Side chain changes in a minibinder against a Eubacteriales cupin

The surface covered by the binder was a stretch of strands and neighboring loops on a cupin from Eubacteriales, where hydrophobic side chains lie among threonines and charged residues. The binder, 91 residues long, met it with three helices. All structures and outcomes here are predictions, with no measured affinity behind them.

Target sequence: MIEKYFYNGEDFSVAMQYENWKIGLLRYSERFSKFDRLERHLLTDEAFILLDGTATLYTDTEVVEMEKCVVYNIKKAGWHHITVSKDATVMVVENSNTCDENTEIKFI

Starting binder sequence: GESFQEFLPSLPPEKRKAYAKLLLAIMRAADKMENPEDKEAAKRLIRLMQDKAPENPELFEKVLKELKEDKKNGELDIETIKALVEIIESN

Modelled complex:
Amino acid sequence: MIEKYFYNGEDFSVAMQYENWKIGLLRYSERFSKFDRLERHLLTDEAFILLDGTATLYTDTEVVEMEKCVVYNIKKAGWHHITVSKDATVMVVENSNTCDENTEIKFI
Amino acid sequence: GESFQEFLPSLPPEKRKAYAKLLLAIMRAADKMENPEDKEAAKRLIRLMQDKAPENPELFEKVLKELKEDKKNGELDIETIKALVEIIESN
């Protein structure tokens, strides 16, 4: 049996979760419209894959303009933020253990 | 707003990357500042570059040129940041 999961809304939502991993879909919102913060997840790497539109991925030392269908992995505890075009869709993969208590945000 | 989100995607990838690298450089400079007023000036520049670029592309090109020259001489300093804030706000 093939299951299908989708998210057509704004911002970010977990589309599917299984045991130790989850897949989210990230779209435009005020949160992803500007470079105004960095965040980090203390317990997981986080992979970003651009599916459509454009996206800029920041760390505290690097910037990339994402290429479609390339996997960009942010190492555990790495400061990062992403900004996206209004038509973008970005797939996000990380450990299911991510929550507010192990995520840090610093606003610029 | 909406014009900023139309402005960036219309640029070639290298220009989008150059813009983002300058924003990151300003953020890194702010992190090294101890004076709260200096930190606020740097944060103000980050906001102004994102809010004002679509309204005045020629000013934005001038700002990029100034930031490139400062980076050649090392990391951005507070006097450069304050000068750029004044240039943007006066136009």

Each mutant was built on the working design, meaning the best one up to that point, and compared with it.

The first mutant carried Pro9Gln in helix 1, where the proline had rested against the target's loop residue Ser85. Computed binding went up, and this became the working design. Gln9 lay against target Thr54 and hydrogen bonded to Glu65. Its amide probably suited this polar patch better than proline, which cannot donate a hydrogen bond and also strains a helix.

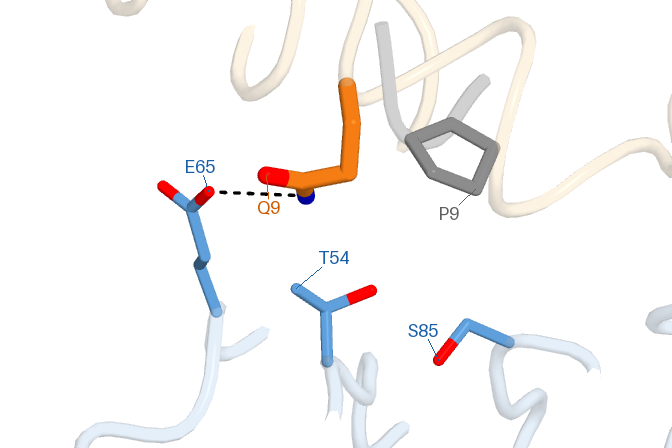
Pro9Gln near target Thr54, Glu65 and Ser85, with the old side chain gray, the new one orange and target residues blue. Throughout, dashed lines are the polar contacts of just the one model drawn; the text follows the consensus of the predictions, so the two can differ.

Next came Leu24Arg and Met27Tyr in helix 2. The leucine had covered the target from Asp60 to Val63, and the methionine had touched target Phe35, Leu38 and Ile108. The pair was computed to be strongly unfavorable. Tyr27 kept the methionine's partners and added a hydrogen bond to target Lys106, while Arg24 bonded to the Asp60 backbone but lost Glu62. Putting a charge where leucine had covered Val63 may have been costly.

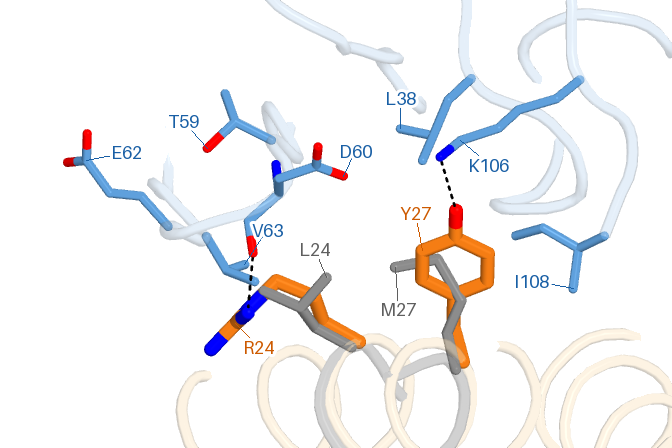
Leu24Arg and Met27Tyr with target Leu38, Asp60, Glu62, Val63, Lys106 and Ile108.

In helix 3, Lys43Trp replaced a lysine lying on target Ile108, and Asp51Tyr replaced an aspartate salt bridged to target Lys34. These changes were expected to hurt badly. Trp43 still touched Ile108, but Tyr51 found no lasting partner. The missing salt bridge is a plausible cause, though the tryptophan may have contributed.

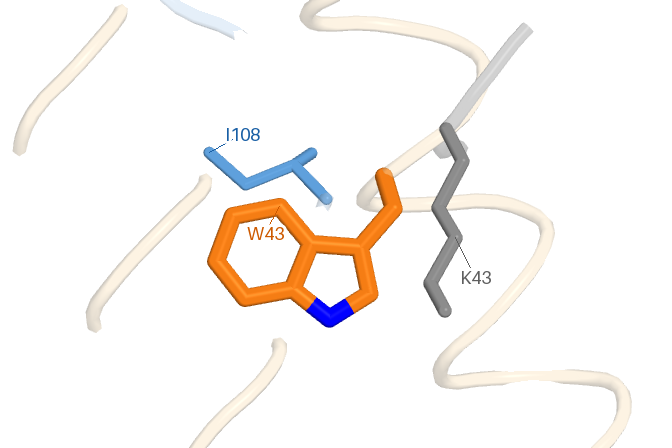
Lys43Trp beside target Ile108.

Another mutant combined Phe4Met, at a helix 1 residue that only grazed target Ser33 and Tyr58, with Lys43Arg, over target Ile108. Computed binding fell sharply. Met4 made a backbone hydrogen bond with Ser33, Arg43 stayed on Ile108, and binder Glu6 lost its bond to the backbone of target Lys86. These small differences do not readily explain the drop.

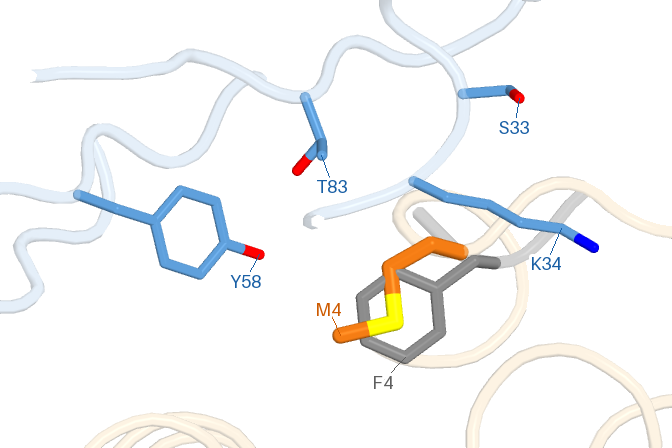
Phe4Met among target Ser33, Lys34, Tyr58 and Thr83.

Phe4His was then paired with Leu24Tyr, replacing the same lightly engaged phenylalanine and the leucine over target Asp60 to Val63. The prediction was much worse. His4 hydrogen bonded to target Tyr58, and Tyr24 to the backbone of target Asp60 and Thr61, but the binder's N-terminal end lost its contacts with target Lys86. The new bonds perhaps failed to repay the burial of polar groups.

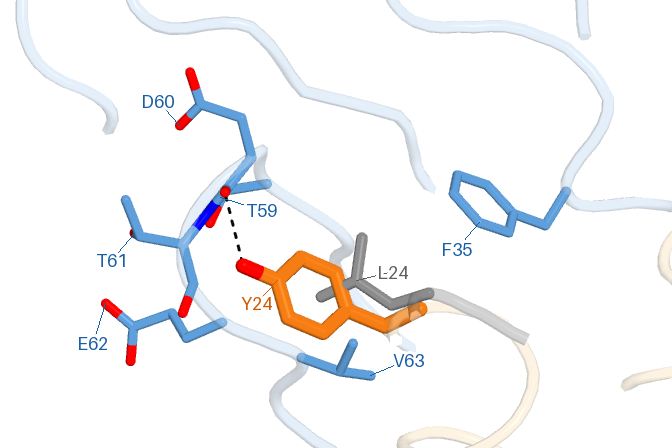
Phe4His's partner change, Leu24Tyr, with target Thr59, Asp60, Thr61, Glu62 and Val63.

Glu6Asp shortened a helix 1 residue that touched target Ser85, bonded to the Lys86 backbone and sat near the like charge of Asp87. Computed binding was essentially unchanged, so the glutamate stayed. Asp6 merely brushed Ser85, suggesting that those contacts were worth little, or that their loss was offset by less repulsion.

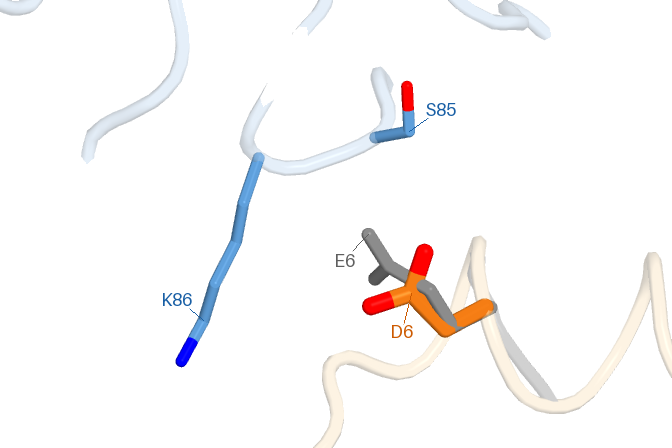
Glu6Asp beside target Ser85 and Lys86.

The following mutant had Leu8Phe, where the helix 1 leucine hardly reached target Thr56 and Tyr58, and Lys43Tyr, over target Ile108. Together they were expected to help, and both entered the working design. Phe8 lay against target Glu65 and Tyr43 against Ile108, while binder Leu23 gained contact with target Phe35 and Tyr58, and binder Arg47 with Ile108. The rings may have filled the interface better, but neither was tested alone.

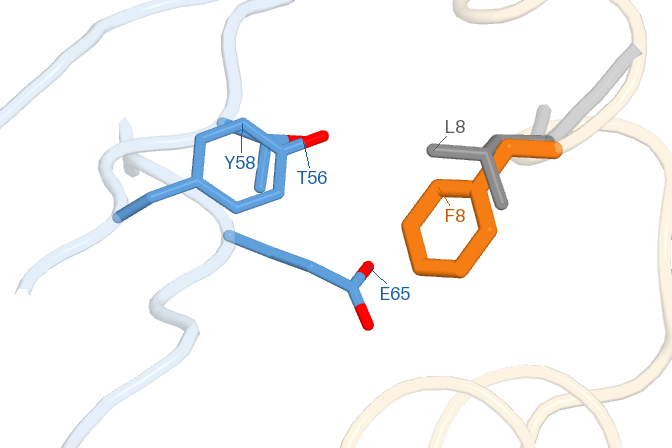
Leu8Phe with target Thr56, Tyr58 and Glu65.

Met27Tyr returned, this time with Asp77Ser. The methionine now touched only target Phe35, and the aspartate, in a binder loop, had no stable contact with the target. The result was computed to be favorable, and both changes were carried forward. Tyr27 spanned target Phe35, Leu38, Asp60 and Ile108 and hydrogen bonded to Lys106, while Ser77 remained out of contact. A ring with a polar tip plausibly suits a hydrophobic patch rimmed by charges. That casts suspicion on Arg24 in the earlier pairing, although the background differed and an indirect effect of Ser77 remains possible.

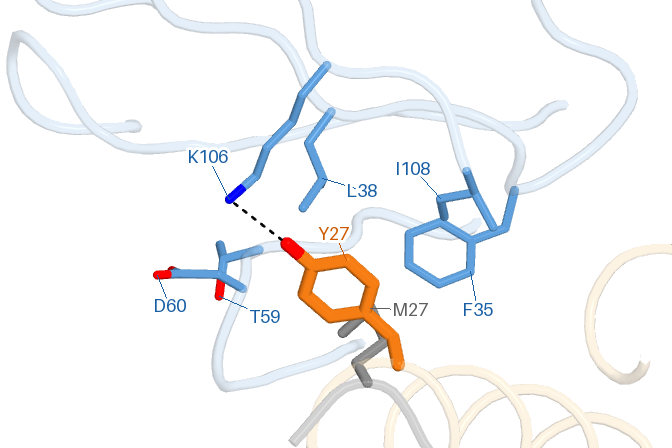
Met27Tyr with target Phe35, Leu38, Asp60, Lys106 and Ile108.

Gln5Phe and Arg16Lys followed. In helix 1, the glutamine had touched target Tyr28, Ser33 and Val84 and bonded to the Ser33 backbone; in helix 2, the arginine had scarcely met target Glu65. Computed binding went down a long way. Lys16 formed a salt bridge with Glu65, but Phe5 left Ser33 for Ser85 and Lys86, and binder Glu6 lost a salt bridge with Lys86. A ring unable to replace the amide's hydrogen bond may have unsettled helix 1.

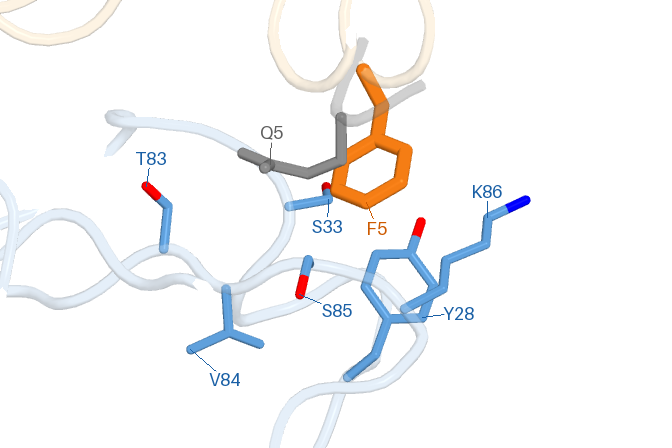
Gln5Phe among target Tyr28, Ser33, Val84, Ser85 and Lys86.

Ala20Tyr enlarged a helix 2 residue resting on target Tyr58, while Gln50Met replaced a helix 3 residue that touched target Lys34 and Phe35 and bonded to the Phe35 backbone. This combination was predicted to be very unfavorable. Tyr20 contacted target Thr56, Val63 and Glu65 in place of Tyr58, and Met50 kept the packing without the hydrogen bond. Crowding at position 20 or the lost bond could each have been responsible.

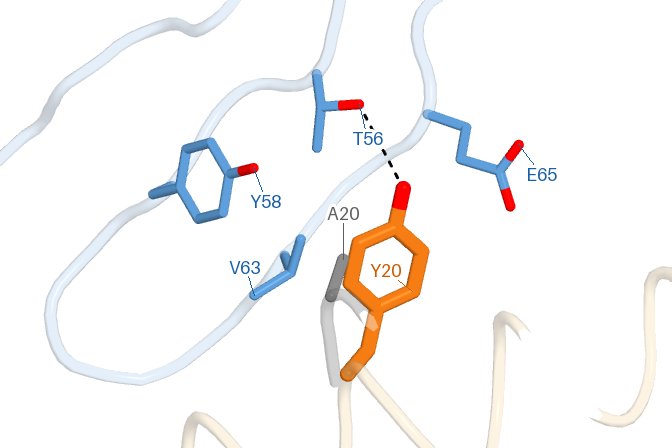
Ala20Tyr with target Thr56, Tyr58, Val63 and Glu65.

Two conservative changes came next: Glu6Asp, at the salt bridge with target Lys86, and Arg28Lys, where the helix 2 arginine leaned on target Thr61. They made no clear difference to computed binding and were not kept. Asp6 preserved the salt bridge and Lys28 bonded to the Thr61 backbone, so similar chemistry apparently did a similar job.

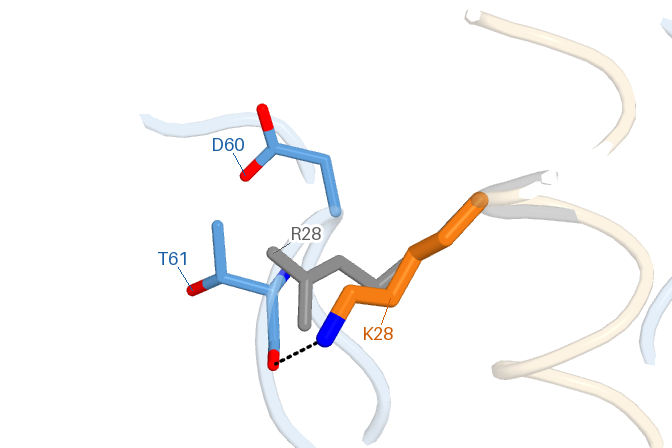
Arg28Lys beside target Asp60 and Thr61.

Glu6Asp was also tried alone on this working design, again replacing the partner of target Lys86. The prediction stayed level, and Glu6 remained. Aspartate made the same salt bridge, so side chain length seemed unimportant here.

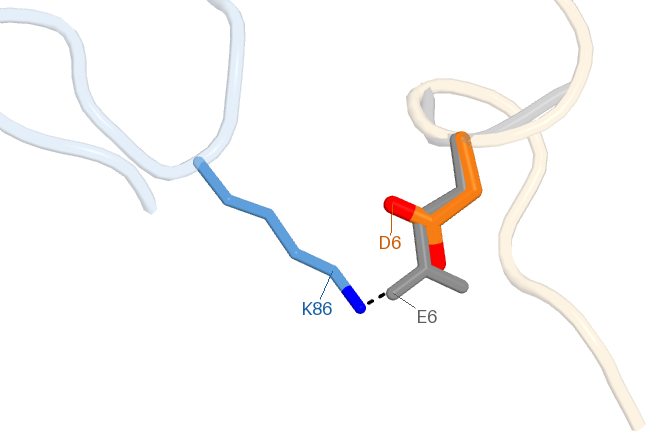
Glu6Asp beside target Lys86.

Ser3Asp, in the binder's N-terminal loop, was combined with Leu23Met in helix 2. The serine had been only marginally in touch with target Tyr28 and Lys86, and the leucine with target Phe35 and Tyr58. The pair was expected neither to help nor to hurt, and was left out. Met23 was just as loosely engaged, while Asp3 gained a salt bridge with Lys86. That lysine already had binder Glu6, so another acid may have added little.

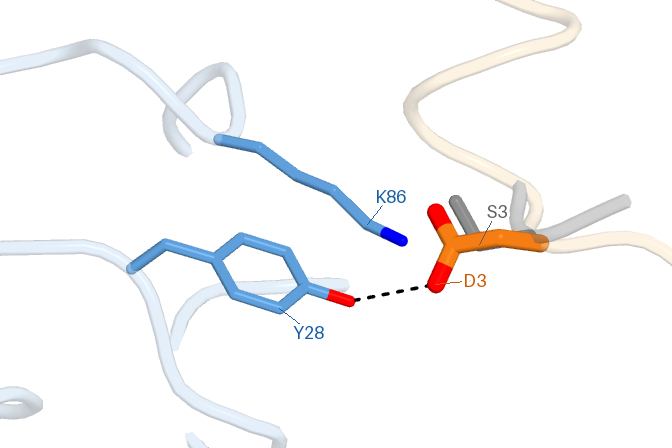
Ser3Asp near target Tyr28 and Lys86.

Phe4Met was then joined with Gln50His. The phenylalanine now lay on target Lys34, and the glutamine held the backbone of target Phe35. A steep fall in computed binding followed. His50 retained the glutamine's contacts, hydrogen bond included, but Met4 traded Lys34 for a backbone bond with target Ser33, and binder Gln5 moved from target Tyr28 and Ser33 to Thr54, Thr56 and Thr83. Every mutant lacking Phe4 had fared poorly, hinting that its ring helps position helix 1, though it was never replaced alone.

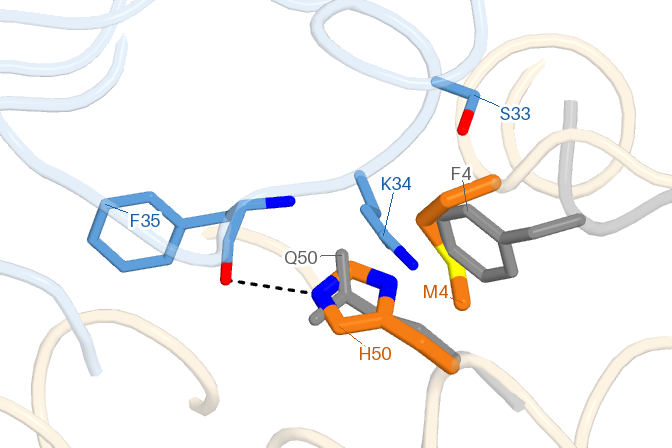
Gln50His and Phe4Met with target Ser33, Lys34 and Phe35.

Leu23Tyr, on its own, replaced the leucine that skimmed target Phe35 and Tyr58. It was expected to hurt considerably. Tyr23 did settle against Phe35, but binder Phe4 lost target Lys34, and binder Gln5 lost target Tyr28 and its bond to Ser33. Since methionine had been tolerated, the rigid, polar-tipped ring probably fitted poorly and displaced helix 1.

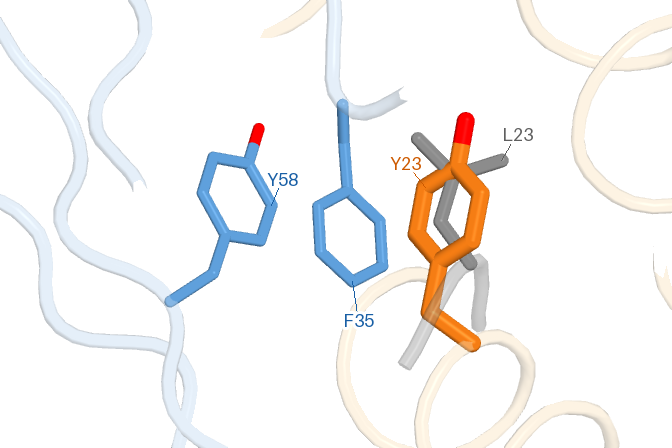
Leu23Tyr between target Phe35 and Tyr58.

Arg16Tyr and Asp51Thr removed a faint contact with target Glu65 and the charge paired with target Lys34, respectively. Computed binding dropped heavily. Tyr16 lay on Glu65 and hydrogen bonded to target Thr56, while Thr51 touched Lys34 without a salt bridge. As with Asp51Tyr, losing the acid is a likely factor, but helix 1 contacts also shifted, and Tyr16 could share the blame.

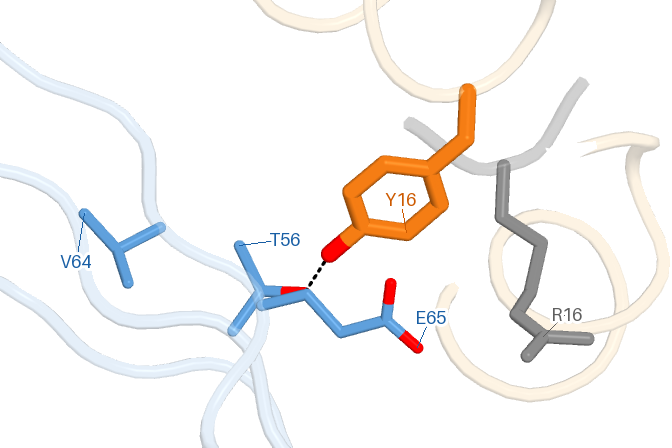
Arg16Tyr with target Thr56, Val64 and Glu65.

Ala20Tyr appeared again, now with Gln50Trp, replacing the alanine on target Tyr58 and the glutamine bonded to the backbone of target Phe35. The changes were computed to be highly unfavorable. Tyr20 hydrogen bonded to target Glu65 and Trp50 reached Tyr58, but the Phe35 bond disappeared, along with the hold of binder Phe4 and Gln5 on target Lys34 and Ser33. The added bulk may have pushed the binder out of its earlier fit.

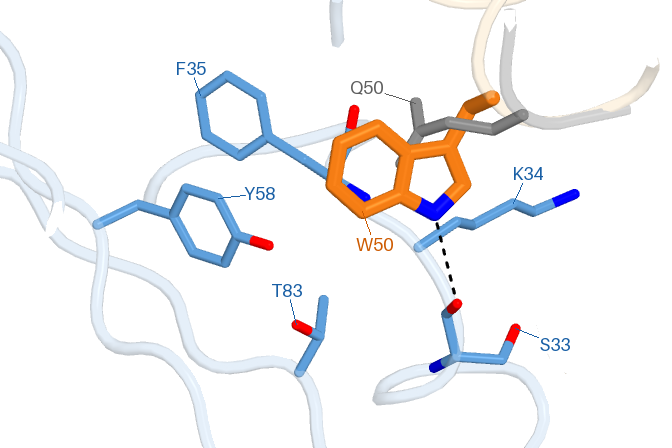
Gln50Trp among target Ser33, Lys34, Phe35, Tyr58 and Thr83.

Arg28Gln took the charge off the binder residue leaning on target Thr61. Computed binding held about steady, and the arginine was retained. Gln28 came only into light contact with target Asp60 and Thr61, suggesting that this position contributed little.

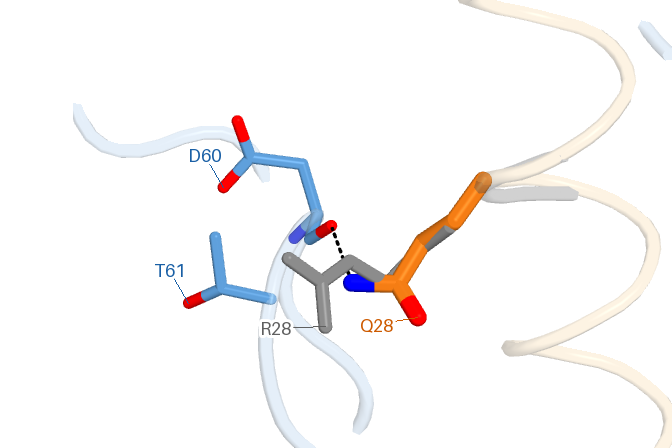
Arg28Gln beside target Asp60 and Thr61.

The best design overall therefore carried Leu8Phe, Pro9Gln, Met27Tyr, Lys43Tyr and Asp77Ser. Its predicted binding was far better than the starting binder's, and its interface was modelled with confidence.

Final binder sequence: GESFQEFFQSLPPEKRKAYAKLLLAIYRAADKMENPEDKEAAYRLIRLMQDKAPENPELFEKVLKELKEDKKNGELSIETIKALVEIIESN

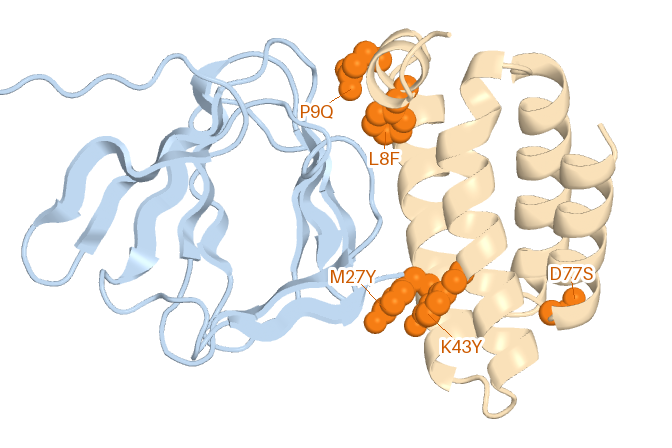
The final complex, with the target pale blue, the binder pale orange and side chains that differ from the start as orange spheres.

For this target, the predictions favored covering its hydrophobic Phe35, Leu38 and Ile108 with binder Tyr27, whose hydroxyl reached target Lys106, and backing that up with Tyr43 and Ile46 on Ile108. Along the target's strands, they favored an aromatic residue at binder position 8 against Glu65, an amide at 9 by Thr54, a small residue at 20 on Tyr58 and leucine at 24 over Val63. The target loop from Ser33 to Phe35 was best served by binder Phe4, by Gln5 and Gln50 bonding to its backbone, and by Asp51 pairing with Lys34. Most of these preferences were inferred from paired changes, and only Gln9 showed a gain by itself.

Binder positions 3, 6 and 28 appeared tolerant of the polar replacements tried. The predictions argued against tyrosine at 23 and, less directly, against bulk at 20, arginine or tyrosine at 24, and replacing Phe4, Gln5, Gln50 or Asp51. A new hydrogen bond or salt bridge was no guarantee of better computed binding, especially when helix 1 lost existing contacts as it formed.